User: The target is a GNAT family N-acetyltransferase from Bacillales: MIRQFEVNDIDAVQQMNAAEGWDNLVVRHEQTLAAWLNSESYVFIEDEQVVGCARAITDGHVSLYLCELITHRNYRGRGIAKALIEHIHQLYPTTRMELLATNDSKGYYGKSFRPFYGFRRTFGE

The starting design is an 82-residue minibinder: SRLEFIFKGLPEDALIFTALLRQARRFAKRHVKQAGGDEEKARAALRELFPRQMKQARRYFKGKPKIVEAFREELLKVLAQQ

How does it sit on the target?

Expert: Binder helix 2 supplies most of the interface. Its E12, L15, I16, A19 and L20 lie along a target helix bearing E30, L33, A34 and L37. Further on, binder Q23 and R26 hydrogen bond to the target backbone, and binder R26 and R30 form salt bridges with target E40. Binder helix 3 covers target E6, V7 and N8.

Every structure and effect on binding here is a computed judgment from a prediction of the interface, not a measurement.

User: Call the best design so far the template. What happens in a trial of L to N at position 15 with Q to L at position 23?

Expert: The pair is computed to be highly unfavorable. Binder L15 rests against target E30 and A34, and binder Q23 hydrogen bonds to the backbone of target F5. Leucine's side chain cannot make that bond, but the variant has no reliably modelled placement, so its contacts are unknown.

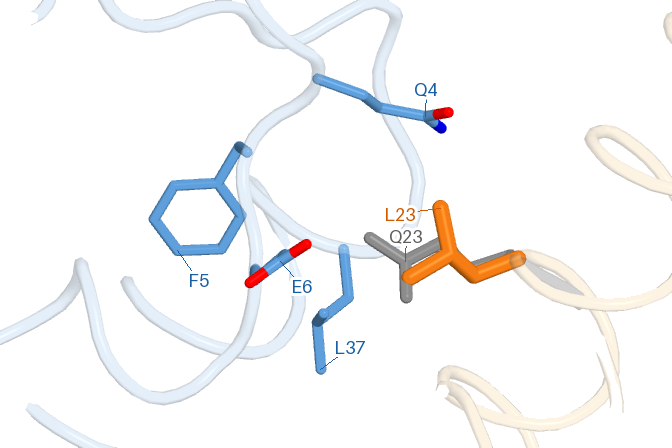
Q to L at position 23, with the old side chain gray, the new one orange, and target Q4, F5, E6 and L37 blue. Throughout, dashed lines are the polar contacts of just the one model drawn; the text counts only contacts that most of the models share.

User: What about A to W at position 19?

Expert: That is a large predicted loss. Binder A19 nestles against target A34 and L37, and with tryptophan the binder cannot be docked with confidence. The space is probably too tight for an indole ring.

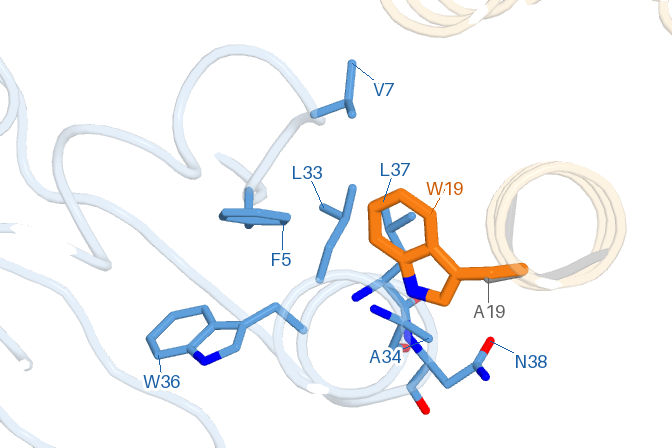
A to W at position 19, laid onto the template's pose near target L33, A34, L37 and N38.

User: And I to V at position 16 with F to H at position 27?

Expert: The modelled interaction gets weaker. Binder I16 reaches target E30, L33 and A34, while the shorter valine reaches only L33. Histidine keeps phenylalanine's contact with target Q4 and adds a hydrogen bond. Reduced packing at 16 is a plausible cause, though the trial doesn't separate the mutations.

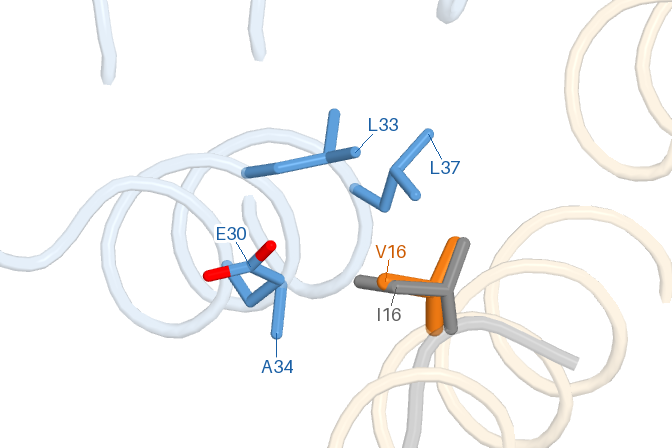
I to V at position 16, beside target E30, L33, A34 and L37.

User: What does R to S at position 59 do?

Expert: It is expected to enhance affinity, and this variant becomes the template. On binder helix 3, arginine leans against target N8, whereas serine hydrogen bonds to it. A short hydroxyl side chain may suit that amide better than a long, flexible one.

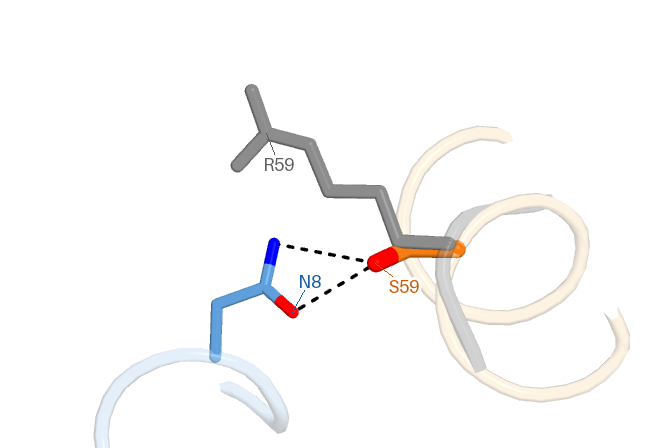
R to S at position 59, next to target N8.

User: How does A to V at position 19 fare?

Expert: It is computed to be unfavorable. Valine keeps alanine's contacts with target A34 and L37 and adds N38, but binder I16 loses touch with target E30. Together with the tryptophan result, this suggests that extra bulk here disturbs how the helices meet.

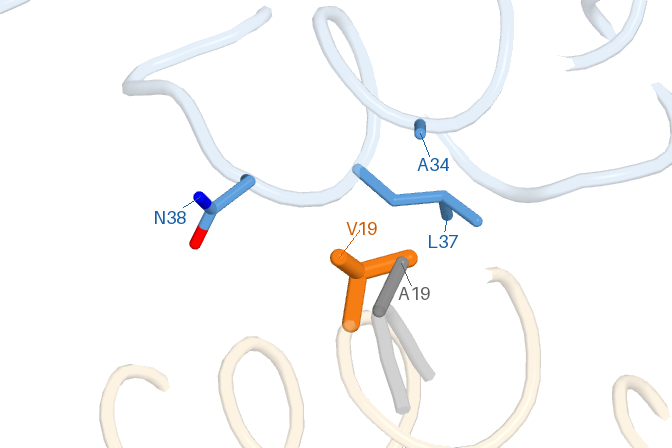
A to V at position 19, with target A34, L37 and N38.

User: And Q to F at position 23?

Expert: The modelled interaction gets much weaker. In the template, binder Q23 touches target L37 and bonds to the backbone of target F5. Phenylalanine lies against target Q4 and L37 but lacks the amide, so it likely leaves that backbone without a polar partner.

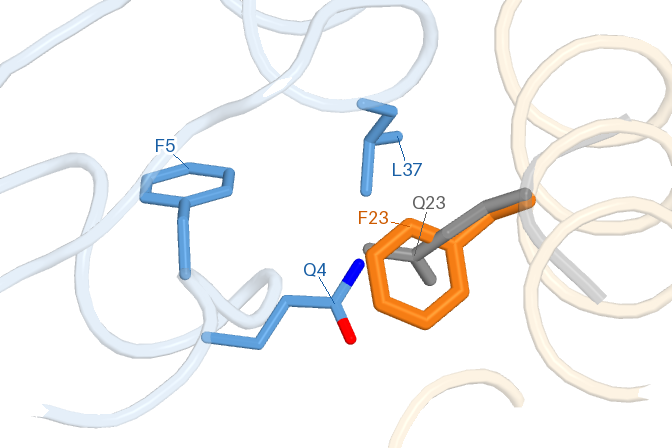
Q to F at position 23, among target Q4, F5 and L37.

User: What about I to K at position 16 with R to H at position 26?

Expert: These are expected to reduce affinity sharply. No trustworthy arrangement of the complex emerges, so only the old contacts offer clues. Lysine would bring charge to where binder I16 meets the nonpolar target L33 and A34. Histidine may fail to replace binder R26's salt bridge with target E40 and its bonds to the backbone of target L37 and S39.

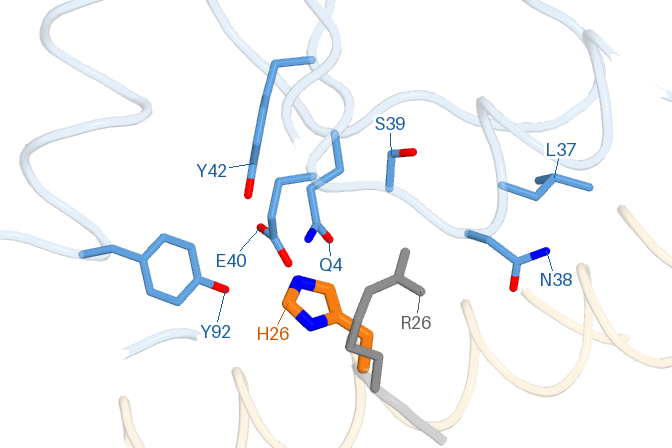
R to H at position 26, near target L37, N38, S39, E40 and Y42.

User: Suppose R to H at position 26 comes with L to V at position 20 instead?

Expert: That is a predicted loss. Valine, like leucine, contacts target L37. Histidine hydrogen bonds to target E40 but gives up the salt bridge and backbone bonds. Target N38 gains a bond to the backbone of binder A19 and contact with binder R22, apparently without compensating. The missing arginine is the likelier cause, although valine may contribute.

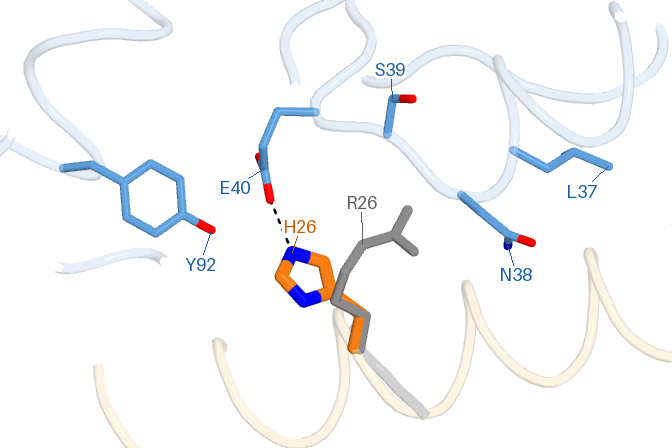
R to H at position 26, with target L37, N38, S39, E40 and Y92.

User: What does L to H at position 15 do?

Expert: It is expected to reduce affinity. Leucine sits against target E30 and A34, while histidine finds no lasting contact. Binder I16 also loses target E30, and binder E12 now lies close to that like charge. This spot seems to prefer a nonpolar side chain.

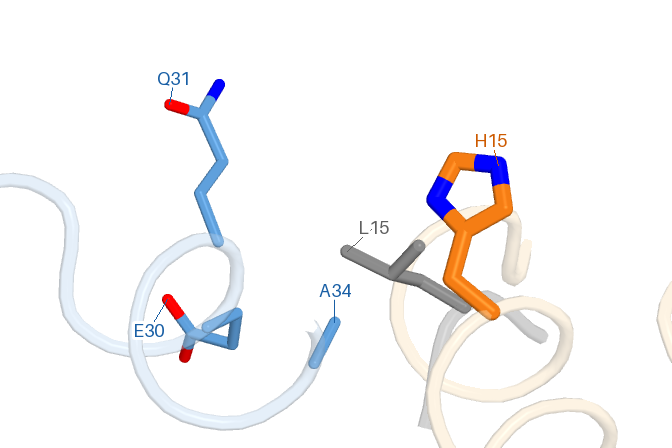
L to H at position 15, beside target E30, Q31 and A34.

User: And R to N at position 22?

Expert: The modelled interaction gets stronger, so the mutation joins S59 in the template. Arginine only grazes target N38, whereas asparagine hydrogen bonds to it. Amides can both donate and accept hydrogen bonds, which probably makes them good partners here.

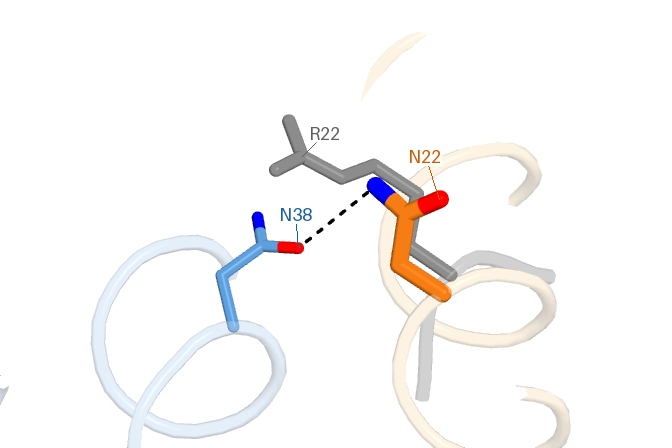
R to N at position 22, next to target N38.

User: How about I to L at position 16 with R to E at position 30?

Expert: The result is a large predicted loss. Leucine retains isoleucine's contacts with target E30, L33 and A34. Binder R30 forms a salt bridge with target E40, bonds to target Y42 and Y92, and touches target L91. Glutamate trades all that for a hydrogen bond to target Q4. Charge reversal near an acidic residue is the likely explanation, though it is not isolated.

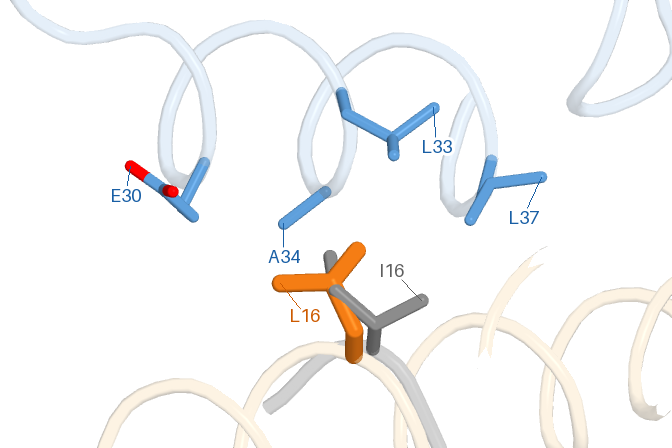
I to L at position 16, with target E30, L33, A34 and L37.

User: What happens with E to R at position 12?

Expert: Predicted affinity is essentially unchanged, and the template stays. Either side chain rests against target E30. Arginine offers the opposite charge, but no salt bridge appears.

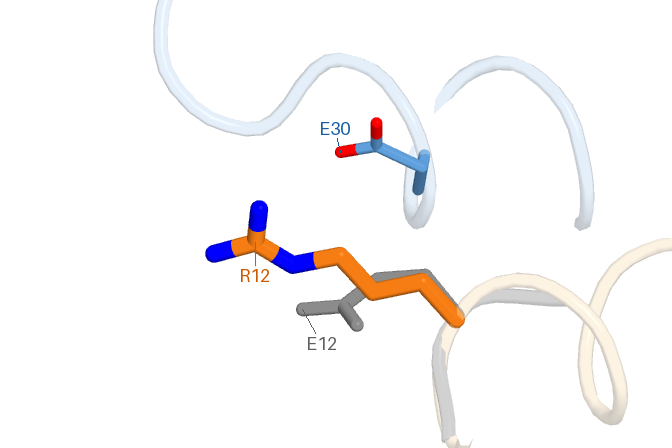
E to R at position 12, beside target E30.

User: And E to D at position 12 with Q to N at position 56?

Expert: The pair is computed to be about neutral and is not carried forward. Aspartate still touches target E30, with their negative charges close. Asparagine keeps contact with target V7 but loses glutamine's bond to its backbone and the contact with target E6. The contacts don't explain why this costs so little.

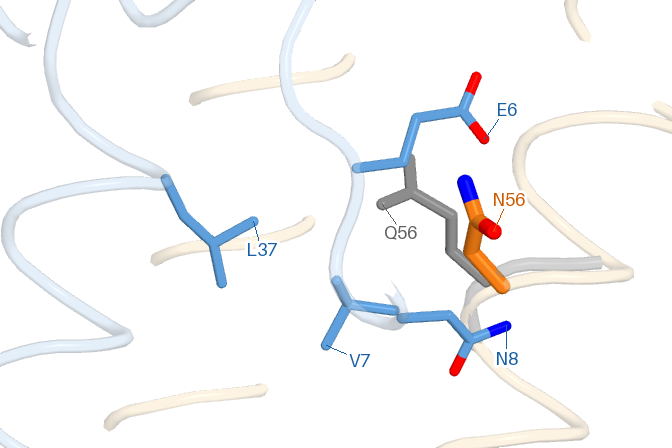
Q to N at position 56, near target E6, V7 and N8.

User: What about F to E at position 5 with F to T at position 27?

Expert: Together they give a predicted gain, and both enter the template. Position 5, on binder helix 1, has no persistent target contact before or after. Threonine hydrogen bonds to target Q4, which phenylalanine simply lay against. Binder Q23 also gains contact with target Q4, while binder I16 loses target E30. The new bond may help, but histidine also bonded to target Q4 in an unfavorable pair, and neither mutation can be credited alone.

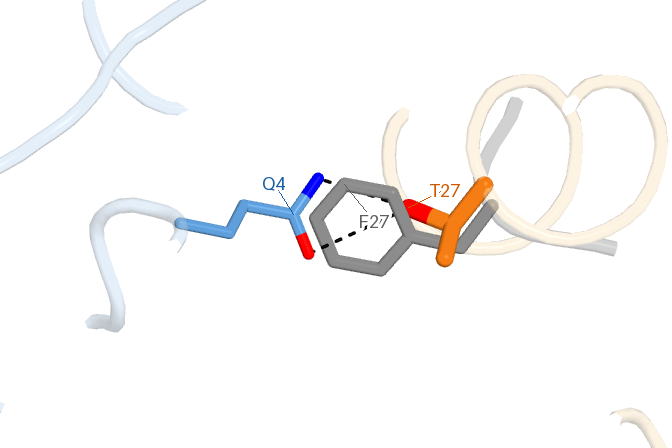
F to T at position 27, next to target Q4.

User: How does D to K at position 13 fare?

Expert: The modelled interaction holds about level, so the template keeps aspartate. Neither side chain steadily engages the target from this spot on helix 2, which probably explains why the charge matters little.

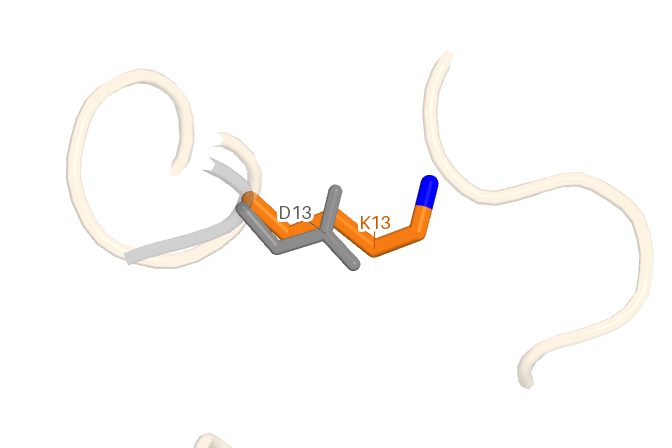
D to K at position 13, with no target residue close enough to be drawn.

User: And L to N at position 15 with R to L at position 26?

Expert: That combination is computed to be unfavorable. Asparagine exchanges binder L15's contact with target A34 for contact and a hydrogen bond with target E30. Leucine at 26 merely brushes target N38 and E40, losing arginine's salt bridge and its bonds to the backbone of target L37, N38 and S39. Binder Q23 also loses target Q4. Either mutation could be responsible.

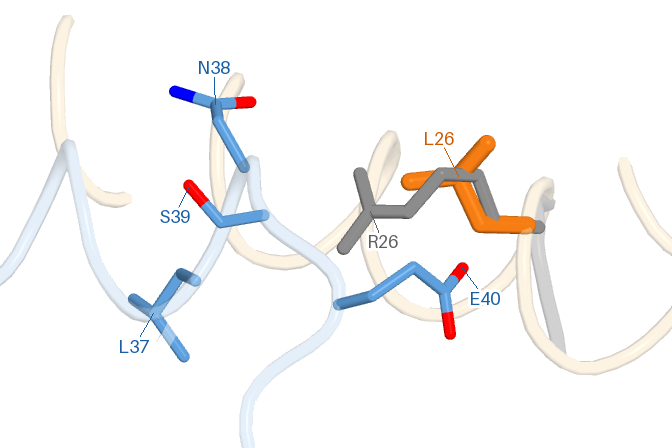
R to L at position 26, with target L37, N38, S39 and E40.

User: Which design ranks highest overall?

Expert: The template carrying E5, N22, T27 and S59. Its interface is confidently modelled, and it shows a large predicted gain over the start: SRLEEIFKGLPEDALIFTALLNQARRTAKRHVKQAGGDEEKARAALRELFPRQMKQARSYFKGKPKIVEAFREELLKVLAQQ

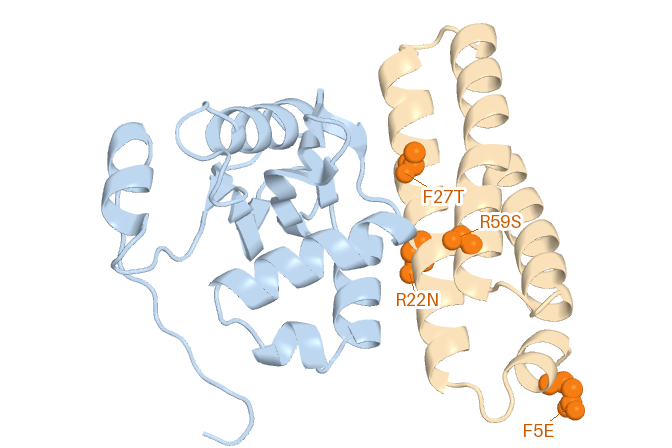
The whole final complex, with the target pale blue, the binder pale orange, and side chains that differ from the start as orange spheres.

User: What does this target want from a binder?

Expert: The predictions favor a close-fitting nonpolar face against target L33, A34 and L37, made of binder L15, I16 and L20 around a small alanine at 19. Beside it, they favor glutamine at 23 to bond with the target backbone, and arginines at 26 and 30 to pair with target E40. Short polar side chains suit the target's amides: asparagine at 22 for N38, serine at 59 for N8 and, less certainly, threonine at 27 for Q4.

Binder positions 12 and 13 appear to tolerate either charge. The predictions disfavor bulk at 19, histidine at 15 and a nonpolar residue at 23. From paired mutations only, they also argue against shortening or charging position 16 and replacing the arginine at 26 or 30.